The target was an HDIG domain-containing protein from Actinomycetota, a member of the HD family, whose name comes from conserved histidine and aspartate residues. The binder was a 75-residue minibinder built mainly from two helices. The site posed a mixed chemical problem. Several arginines crowded one side and called for negative charge, an exposed tryptophan and a few small aliphatic residues called for nonpolar cover, and stretches of loop left backbone polar groups in need of partners. A binder had to answer all three on one narrow face.

No binding was measured: the structures came from a prediction model, and the effect of each sequence change was inferred from how that model judged the interface.

Target sequence: MPGTWGHLARRYREGVFSTPLGTAEWNWVESLLTDPERVAFREQLTADQRHGYQAARAAEAILGSDRTGVRAALLHDIGKRHARLGLVGRALVSAAIRLKVPLWRRARTYRDHGRIGSEELAGWGAEALVVEFARNHHDVRPPSIEEAVWEALCETDKPH

Starting binder sequence: SDDDERRRLEDEIDRAIEEFDDTFEEFPRFLRRVKRGGRSGSRSRREFDRLLRRLSRLFDRIIRLLRRYIRLHRR

Structure prediction before any mutation:
């Protein structure tokens, strides 16, 4: 498929050109997080930190000052850090999932990052919305989340 | 056991992909150095060729490991 190299090039540019969060951006992020959440957020790749920040700002714009919705957007992808995959590794895993290739250990971790992150967040006492959005953000809306809130959070997770 | 063989192969796949990711991330750093310090194009060309050859070998290894992993699953 001629688009495969285009996808890799796009992911490469996104990873390479992701800007580390500046001081003001870090201050804002950390004001929303507990100590274990801060550790997890900092362990992410720079691109993932930037994505989480941007999703959280979009959630703030849509949902207002609802701290819980902003935190849900900020934290939904922290499980990805456990897969320890760079740009090409993630592309290979995505292809394997699409082609239904049996998944090896880190590929299963990447596939399951929503569940893994949600279990960590729950163990740290995060709000139900934060836990449930992390768990389900690639699936159908769980009954526990109001439709308007769910749609807003899913909108913040869309690529741009 | 079969589980042990599967786990060993998974470790090999994970390591090969990690090595590929690490080598691939050297490209932007390398390109910045070449752009900044380029007194000799042939040294830069030789380093670039080494990186490409390493990526090619790692990719071939990853594909061979994945093919073996698929066969091990017997489906």
């Amino acid at each position: 498929m001629p688009g495969t190299w285009g996808h890799l090039a796009r992911r490469y540019r996104e990873g390479v050109f992701s800007t580390p969060l500046g001081t003001a951006e870090w201050n804002w992020v950390e004001s929303l997080l507990t100590d274990p959440e801060r550790v997890a957020f900092r362990e992410q790749l720079t691109a993932d930190q930037r994505h989480g920040y941007q999703a959280a700002r979009a959630a703030e714009a849509i949902l207002g000052s609802d701290r819980t919705g902003v935190r849900a957007a900020l934290l939904h992808d922290i499980g990805k850090r456990h897969a320890r995959l760079g740009l090409v590794g993630r592309a290979l895993v995505s292809a394997a999932i699409r082609l239904k290739v049996p998944l090896w250990r880190r590929a299963r971790t990447y596939r399951d990052h929503g569940r893994i992150g949600s279990e960590e967040l729950a163990g740290w006492g995060a709000e139900a919305l934060v836990v449930e959005f992390a768990r389900n953000h690639h699936d159908v809306r769980p009954p526990s989340i109001e439709e308007a809130v769910w749609e807003a959070l899913c909108e913040t997770d869309k690529p741009h | 056991s079969d589980d042990d063989e599967r786990r060993r192969l998974e470790d090999e796949i994970d390591r090969a992909i990690e090595e590929f990711d690490d080598t691939f991330e050297e490209f932007p750093r390398f390109l910045r150095r070449v752009k900044r310090g380029g007194r000799s194009g042939s040294r830069s060309r030789r380093e670039f060729d080494r990186l490409l050859r390493r990526l090619s070998r790692l990719f071939d290894r990853i594909i061979r490991l994945l093919r073996r992993y698929i066969r091990l699953h017997r489906r």

In the starting model, the binder's first helix carried most of the contacts. Glu10, Asp11 and Asp14 formed salt bridges with the target's Arg105, and Glu18 formed one with Arg106. Ile13 and Ile17 covered Trp104, Asp21 hydrogen-bonded to the target backbone at Gly86, Val88 and Gly89, and Phe20 and Phe24 lay on Val88. From the second helix, Leu66, Tyr69, Ile70 and His73 met the loop from Val101 to Trp104. This design was the first template.

## Mutant 1: positions 11, 13, 18 and 62

This mutant had histidine in place of Asp11, valine in place of Ile13, proline in place of Glu18 and valine in place of Ile62. Asp11 had paired with the target's Arg105, Ile13 had covered Trp104, Glu18 had paired with Arg106, and Ile62 had only grazed Leu92.

Predicted affinity annotation (the four substitutions together): large decline from the template, which was kept. Val13 still covered Trp104 and Pro18 rested on Arg106, but His11 had no steady contact. Proline fits poorly inside a helix, which may have contributed, though the substitutions were not separated.

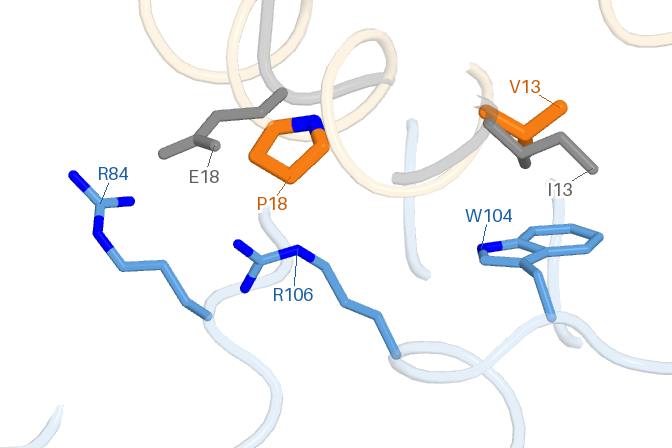
Proline in place of Glu18 and valine in place of Ile13, near the target's Arg84, Trp104 and Arg106 (old side chains gray, new ones orange, target residues blue). Each close-up shows one of several predicted models, with close polar atoms joined by dashes; some don't hold up in repeat predictions, and the text doesn't count them.

## Mutant 2: positions 7, 17, 37 and 45

The substitutions were glutamate in place of Arg7, valine in place of Ile17, serine in place of Gly37 and methionine in place of Arg45. Arg7 had sat at the edge of the target's Arg105, and Ile17 had covered Leu92 and Trp104. Positions 37 and 45 had no steady contact.

Binding-wise, the mutant was predicted to be essentially unchanged, and the template stayed. Glu7 came no closer to Arg105. Val17 lost Trp104 and lay loosely near Leu85, Gly89 and Leu92. Valine is smaller than isoleucine but still nonpolar, which may be why little changed.

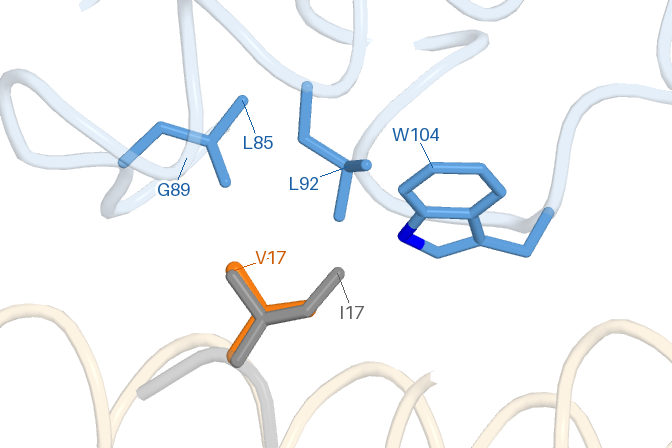
Valine in place of Ile17, near the target's Leu85, Gly89, Leu92 and Trp104.

## Mutant 3: positions 7 and 32

Here aspartate stood in place of Arg7 and histidine in place of Arg32. Arg7 had only skirted the target's Arg105, a residue of like charge, and Arg32 had touched nothing steadily.

The pair was worth a look, because it was predicted to improve binding to the target, and this mutant became the new template. Asp7 formed a salt bridge with Arg105, while His32 stayed free of the target. Swapping a like charge for an opposite one probably helped, although the two substitutions were not tested apart.

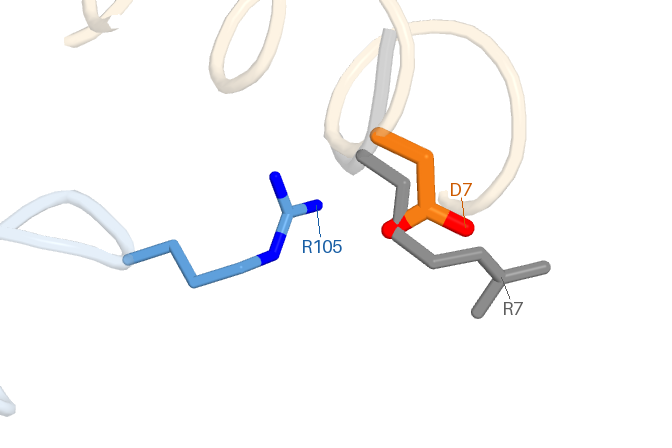
Aspartate in place of Arg7, beside the target's Arg105.

## Mutant 4: positions 13, 14, 18 and 73

This mutant had glutamine in place of Ile13, glutamate in place of Asp14, aspartate in place of Glu18 and asparagine in place of His73. Ile13 had covered the target's Trp104. Asp14 had hydrogen-bonded to Trp104, paired with Arg105 and rested on Arg106. Glu18 had bridged Arg84 and Arg106, and His73 had lain on Pro102.

Computed mutant vs. the template; outcome strongly negative for binding, so the template stayed. Glu14 kept its salt bridge but lost the hydrogen bond to Trp104, and Asp18 lost Arg84. Gln13 and Asn73 kept their neighbors. So many contacts survived that they do not explain the size of the drop.

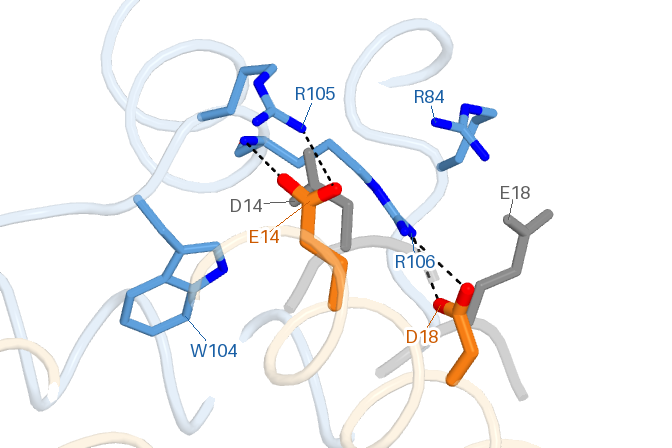
Glutamate in place of Asp14 and aspartate in place of Glu18, near the target's Arg84, Trp104, Arg105 and Arg106.

## Mutant 5: position 31

The single substitution was phenylalanine in place of Leu31, a first-helix residue with no steady contact with the target.

One would expect this mutant, compared with the template, to bind the target about as tightly, and it was not carried forward. Phe31 made no steady contact either, which is probably why the swap of one nonpolar side chain for another hardly registered.

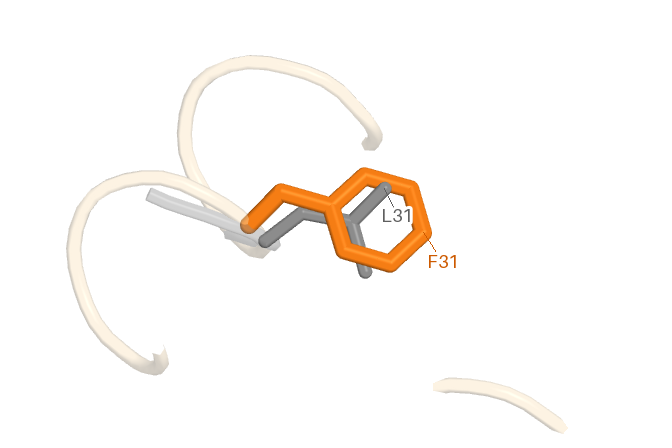
Phenylalanine in place of Leu31, with no target residue close enough to be drawn.

## Mutant 6: positions 10 and 14

Glutamine stood in place of Glu10 and serine in place of Asp14. Glu10 had formed salt bridges with the target's Arg105 and Arg108 and lain against Trp104. Asp14 had paired with Arg105, hydrogen-bonded to Trp104 and touched Arg106.

Predicted affinity annotation (both substitutions): large decline from the template, which was retained. The model no longer placed the binder reliably, so there were no new contacts to read. Both substitutions removed negative charge facing arginines, a likely reason for the loss, but the pair did not show which mattered more.

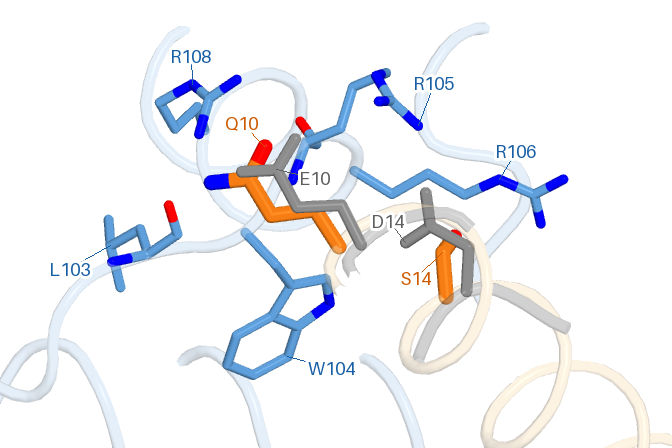
Glutamine in place of Glu10 and serine in place of Asp14, laid onto the earlier design's pose, near the target's Leu103, Trp104, Arg105, Arg106 and Arg108.

## Mutant 7: position 14

This mutant tested position 14 alone, with histidine in place of Asp14, the residue that had met the target's Trp104, Arg105 and Arg106.

Binding-wise, the mutant was predicted to be badly impaired, and the template did not change. The binder's placement was again uncertain. Histidine lacks the negative charge that aspartate offers arginine, which probably accounts for much of the decline. With nothing else altered, the loss belonged to this position.

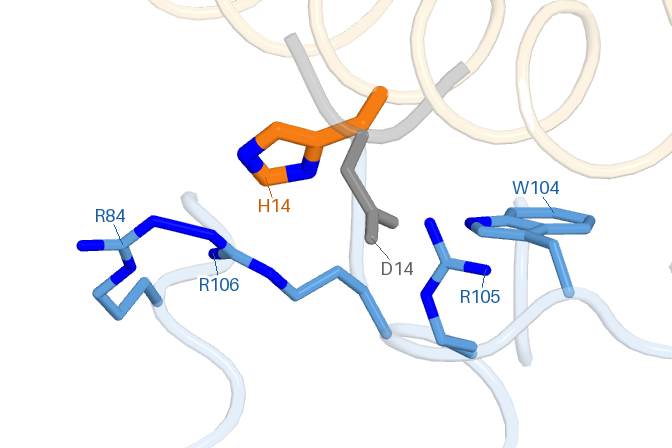
Histidine in place of Asp14, near the target's Arg84, Trp104, Arg105 and Arg106.

## Mutant 8: position 24

The substitution was histidine in place of Phe24, which had lain against the target's Tyr12 and Val88.

It was worth a look, because it was predicted to improve binding to the target, and the mutant became the new template. His24 kept both neighbors and added a hydrogen bond to Tyr12, while the binder's Pro28 lost its contact with Val16. Histidine is aromatic yet polar, so it could probably serve a tyrosine better than phenylalanine did.

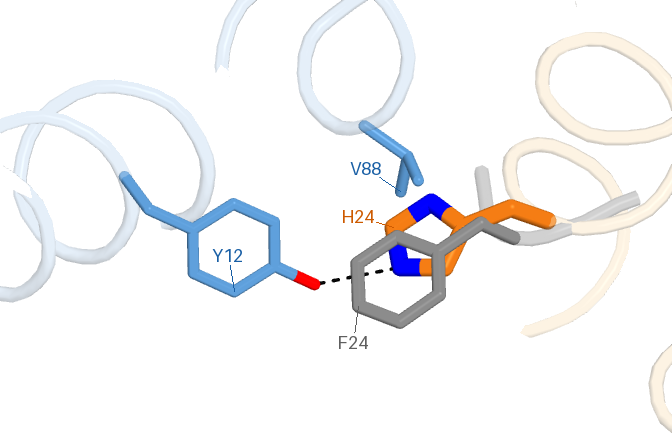
Histidine in place of Phe24, near the target's Tyr12 and Val88.

## Mutant 9: positions 7, 18, 25 and 69

The substitutions were glutamate in place of Asp7, methionine in place of Glu18, lysine in place of Glu25 and glutamate in place of Tyr69. Asp7 had paired with the target's Arg105 and Glu18 with Arg106, while Glu25 had only brushed Gly86. Tyr69 had covered Pro102, Leu103 and Trp104 and hydrogen-bonded to the backbone of Leu103.

Computed mutant vs. the template; outcome strongly negative for binding, and the template was kept. No reliable placement emerged. Glu69 put a charge where an aromatic ring had covered nonpolar residues, one plausible cause among four substitutions.

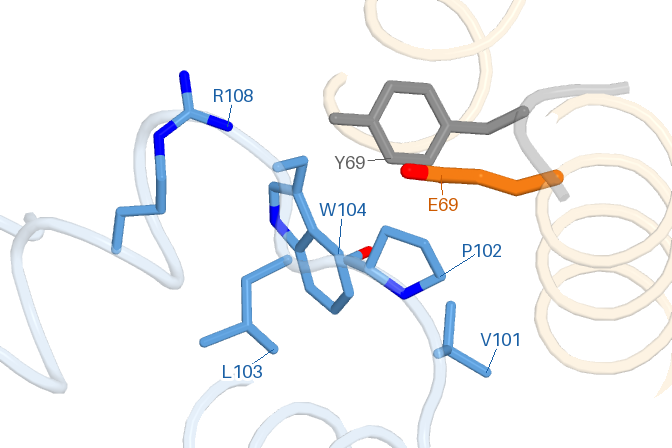
Glutamate in place of Tyr69, near the target's Val101, Pro102, Leu103, Trp104 and Arg108.

## Mutant 10: position 21

Asparagine stood in place of Asp21, which had hydrogen-bonded to the target backbone at Gly86, Val88 and Gly89.

One would expect this mutant, compared with the template, to bind the target far more weakly, so the template stayed. Asn21 hydrogen-bonded only to the backbone of Leu85, and the binder's His24 lost Val88. The two side chains are close in size, so the missing negative charge was the likely difference.

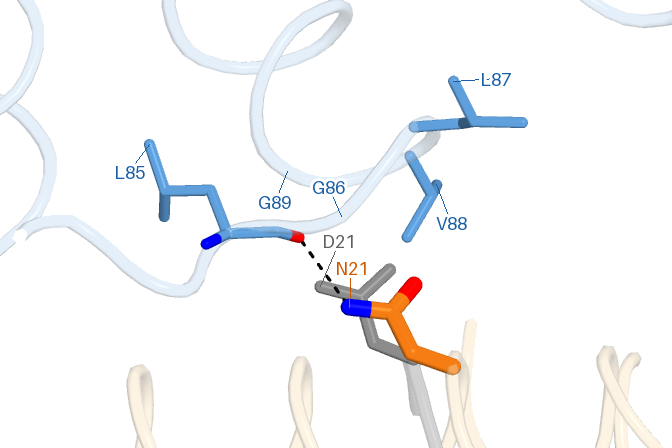
Asparagine in place of Asp21, near the target's Leu85, Gly86, Leu87, Val88 and Gly89.

## Mutant 11: positions 7, 10, 17 and 69

This mutant had glutamine in place of Asp7, aspartate in place of Glu10, valine in place of Ile17 and tryptophan in place of Tyr69. Asp7 and Glu10 had paired with the target's Arg105, and Glu10 with Arg108 too. Ile17 had covered Leu92 and Trp104, and Tyr69 the loop from Pro102 to Trp104.

Predicted affinity annotation (the four substitutions together): large decline from the template, which was kept. Gln7 lost its salt bridge and Val17 lay loosely, but Asp10 kept both arginines and Trp69 kept the loop. These contacts do not account for so large a loss.

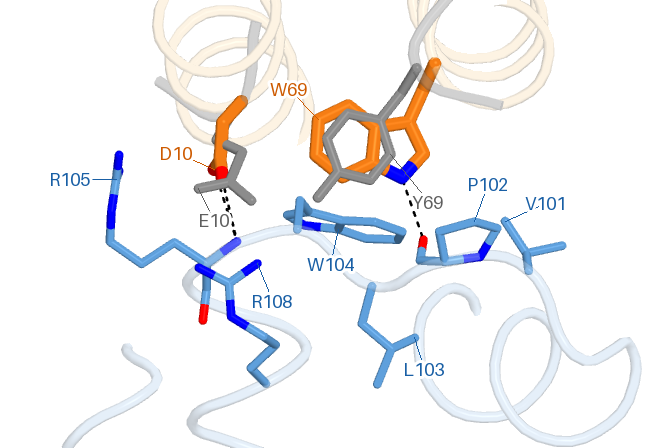
Aspartate in place of Glu10 and tryptophan in place of Tyr69, near the target's Val101, Pro102, Leu103, Trp104, Arg105 and Arg108.

## Mutant 12: positions 17 and 18

Leucine stood in place of Ile17 and tyrosine in place of Glu18. Ile17 had covered the target's Leu92 and Trp104, and Glu18 had formed a salt bridge with Arg106.

Binding-wise, the mutant was predicted to be severely impaired, and the template was unchanged. The binder could not be placed with confidence. Tyrosine is bulky and brings no negative charge to Arg106, which may have hurt, but the leucine was never tested separately.

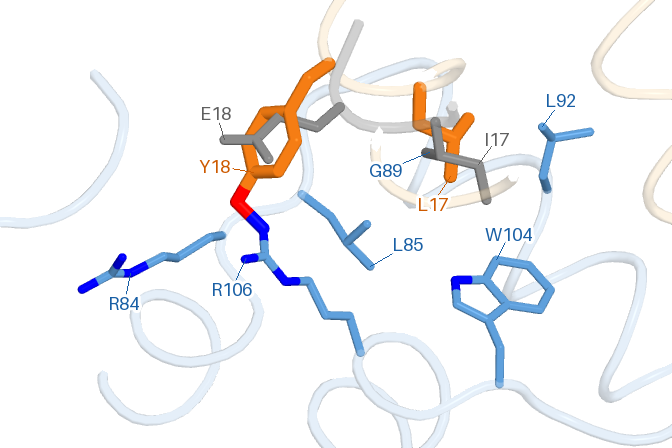
Leucine in place of Ile17 and tyrosine in place of Glu18, near the target's Arg84, Leu85, Gly89, Leu92, Trp104 and Arg106.

## Mutant 13: positions 18 and 20

The substitutions were glutamine in place of Glu18, which had paired with the target's Arg106, and leucine in place of Phe20, which had lain on Val88.

The pair was worth a look, because it was predicted to improve binding to the target, and this mutant became the new template. Gln18 hydrogen-bonded to Arg106 and Leu20 stayed on Val88. Elsewhere, the binder's Phe59 reached Leu92 and Ile70 reached Pro102, while Ile17 lost Leu92. Both new side chains probably suited their neighbors in polarity, but the gain could not be divided between them.

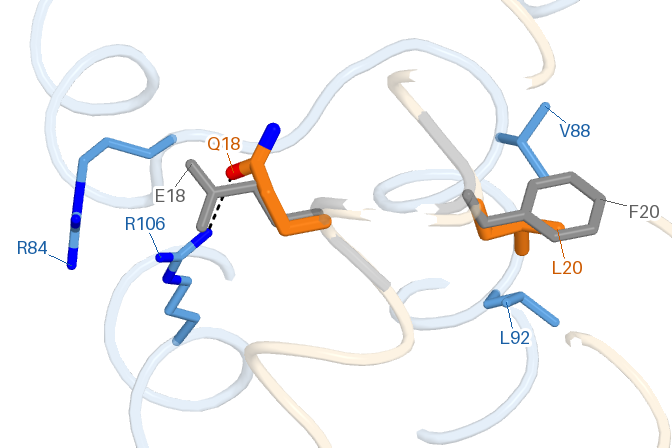
Glutamine in place of Glu18 and leucine in place of Phe20, near the target's Arg84, Val88, Leu92 and Arg106.

## Mutant 14: positions 21 and 69

Tryptophan stood in place of Asp21 and methionine in place of Tyr69. Asp21 had held the target backbone at Gly86, Val88 and Gly89, and Tyr69 had covered the loop from Pro102 to Trp104.

Computed mutant vs. the template; outcome strongly negative for binding, so the template remained. The placement was unreliable. Tryptophan is much larger than aspartate and has no negative charge, a likely part of the problem, while the share due to Met69 stayed unknown.

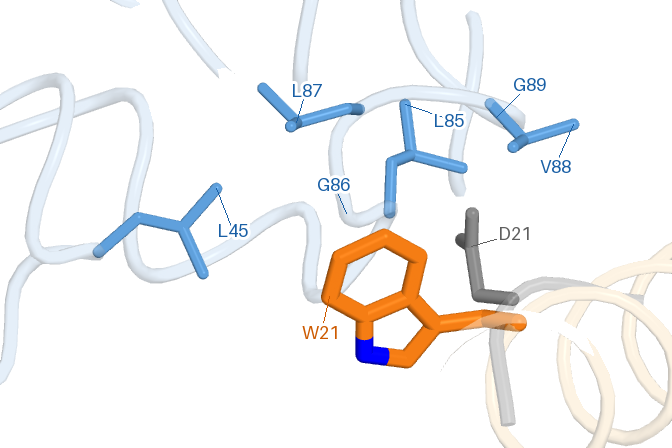
Tryptophan in place of Asp21, near the target's Leu45, Leu85, Gly86, Leu87, Val88 and Gly89.

## Mutant 15: position 69

This mutant carried only histidine in place of Tyr69, which had covered the target's Pro102, Leu103 and Trp104 and hydrogen-bonded to the backbone of Leu103.

One would expect it, compared with the template, to bind the target about as tightly, and it was not carried forward. His69 hydrogen-bonded to the backbone of both Pro102 and Leu103 but covered only Pro102. The extra polar contact probably offset the lost nonpolar cover.

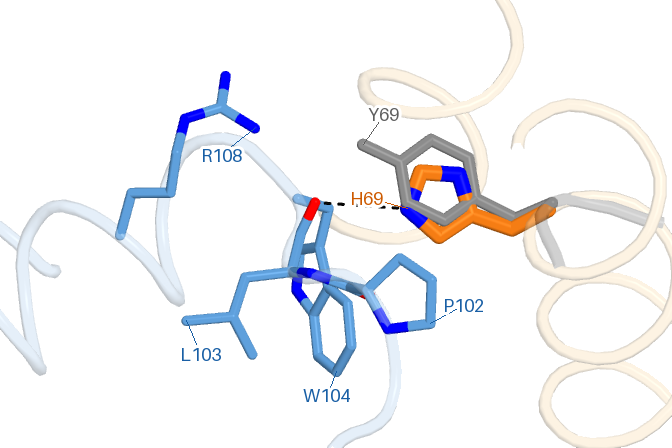
Histidine in place of Tyr69, near the target's Pro102, Leu103, Trp104 and Arg108.

## Mutant 16: position 11

Serine stood in place of Asp11, which had formed a salt bridge with the target's Arg105.

Predicted affinity annotation (serine in place of Asp11): no clear departure from the template, which stayed. Ser11 hydrogen-bonded to Arg105. The binder's Asp7, Glu10 and Asp14 still offered that arginine negative charge, which probably made this one dispensable.

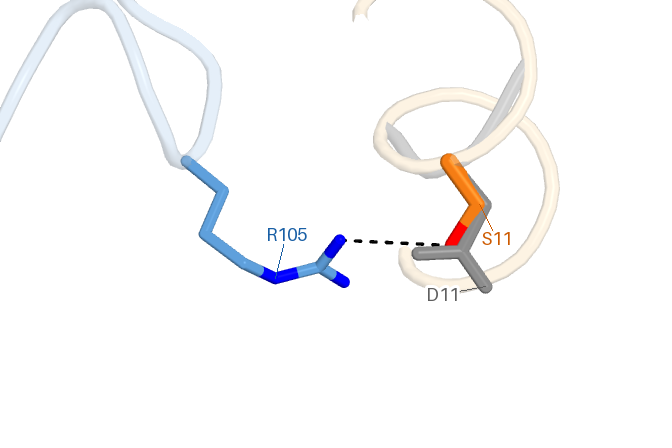
Serine in place of Asp11, beside the target's Arg105.

## Mutant 17: positions 17, 28, 66 and 69

The substitutions were valine in place of Ile17, valine in place of Pro28, isoleucine in place of Leu66 and histidine in place of Tyr69. Ile17 and Leu66 had covered the target's Trp104, Pro28 had no steady contact, and Tyr69 had covered the loop from Pro102 to Trp104.

Binding-wise, the mutant was predicted to be improved, and it became the new template. Val28 reached Val16, Ile66 kept Trp104, and His69 hydrogen-bonded to the backbone of Pro102 and Leu103. Val17 sat loosely, and the binder's Phe59 lost Leu92. Histidine at 69 had made little difference alone, and the contacts do not show which substitution, or which combination, brought the gain.

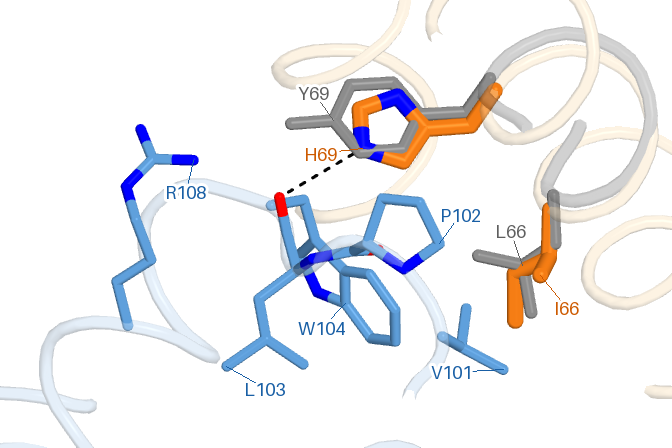
Histidine in place of Tyr69 and isoleucine in place of Leu66, near the target's Val101, Pro102, Leu103, Trp104 and Arg108.

## Mutant 18: positions 7 and 28

Alanine stood in place of both Asp7, which had paired with the target's Arg105, and Val28, which had touched Val16.

The pair was worth a look, because it was not predicted to move binding to the target appreciably; the template stayed. Neither alanine made a steady contact, and the binder's Glu10 lost its salt bridge with Arg105. Asp11 and Asp14 still paired with that arginine, which may have cushioned the loss.

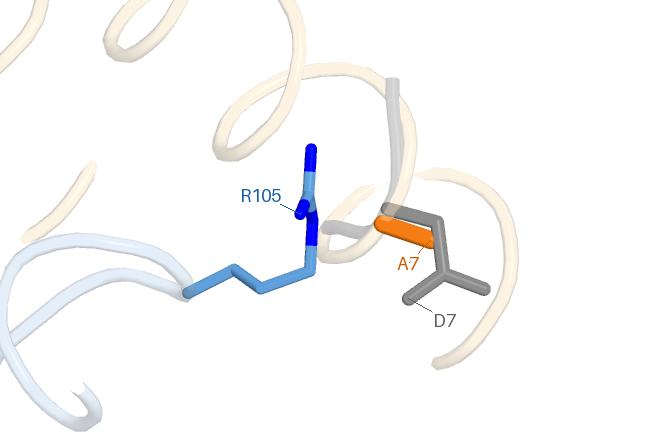
Alanine in place of Asp7, beside the target's Arg105.

## Mutant 19: positions 10, 20, 21 and 66

This mutant had methionine in place of Glu10, methionine in place of Leu20, serine in place of Asp21 and lysine in place of Ile66. Glu10 had paired with the target's Arg105 and Arg108, Leu20 had covered Val88, Asp21 had held the backbone from Gly86 to Gly89, and Ile66 had covered Trp104.

Computed mutant vs. the template; outcome strongly negative for binding, and the template was kept. The binder had no reliable placement. Two negative charges were gone and a positive one was added at an arginine-rich site, a likely cause, though the four were not separated.

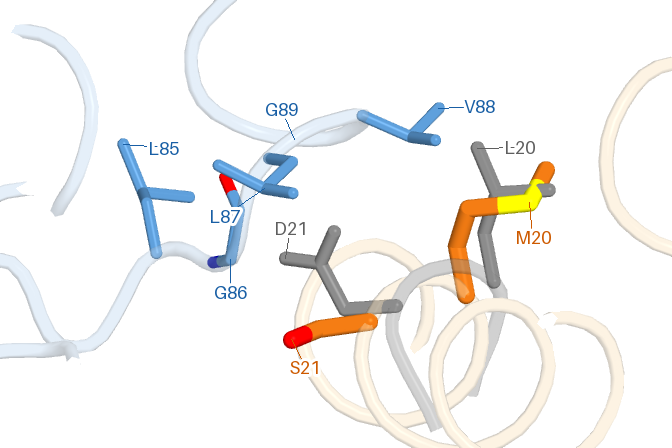
Serine in place of Asp21 and methionine in place of Leu20, laid onto the earlier design's pose, near the target's Leu85, Gly86, Leu87, Val88 and Gly89.

## The overall best

Mutant 17 was the overall best, with predicted binding far better than that of the starting design. It carried Asp7, Val17, Gln18, Leu20, His24, Val28, His32, Ile66 and His69.

Final binder sequence: SDDDERDRLEDEIDRAVQELDDTHEEFVRFLHRVKRGGRSGSRSRREFDRLLRRLSRLFDRIIRLIRRHIRLHRR

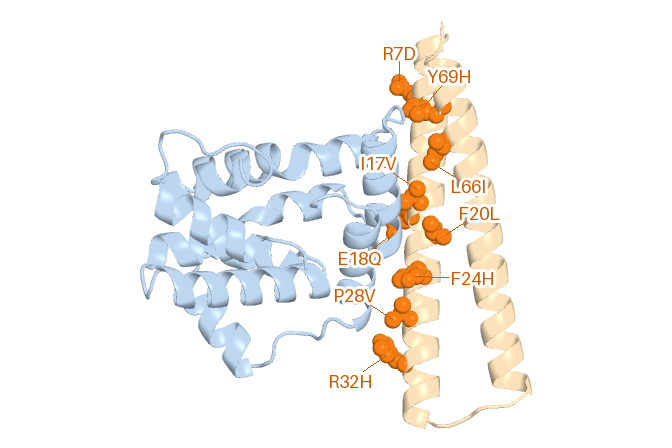
The whole final complex, with the target in pale blue, the binder in pale orange and the side chains that differ from the start as orange spheres.

## What this target wants from a binder

The predictions favored negative charge facing the target's arginines, above all aspartate at position 14: histidine there was costly alone, and mutants with glutamate or serine also fell. Glutamate at 10 looked similarly valuable, but it was replaced only alongside other residues. Acids at 7 and 11 appeared more dispensable, since Arg105 had several partners.

Aspartate at 21 was the other firm requirement, holding the backbone from Gly86 to Gly89. Asparagine alone failed there, as did mutants containing tryptophan or serine.

Around Trp104, the predictions favored isoleucine at 13 and isoleucine or leucine at 66. Glutamine at 13 and lysine at 66 appeared only in mutants that declined. Position 17 tolerated valine, while leucine there was seen only in a failed pair. Leucine at 20 suited Val88, and histidine at 24 was a clear single gain beside Tyr12.

At 69, histidine and tyrosine served about equally well; glutamate, methionine and tryptophan occurred only in mutants that did much worse. Glutamine at 18 worked beside Arg106, whereas proline or tyrosine there is best avoided, with the caution that neither was tested alone. Valine at 28 looked optional.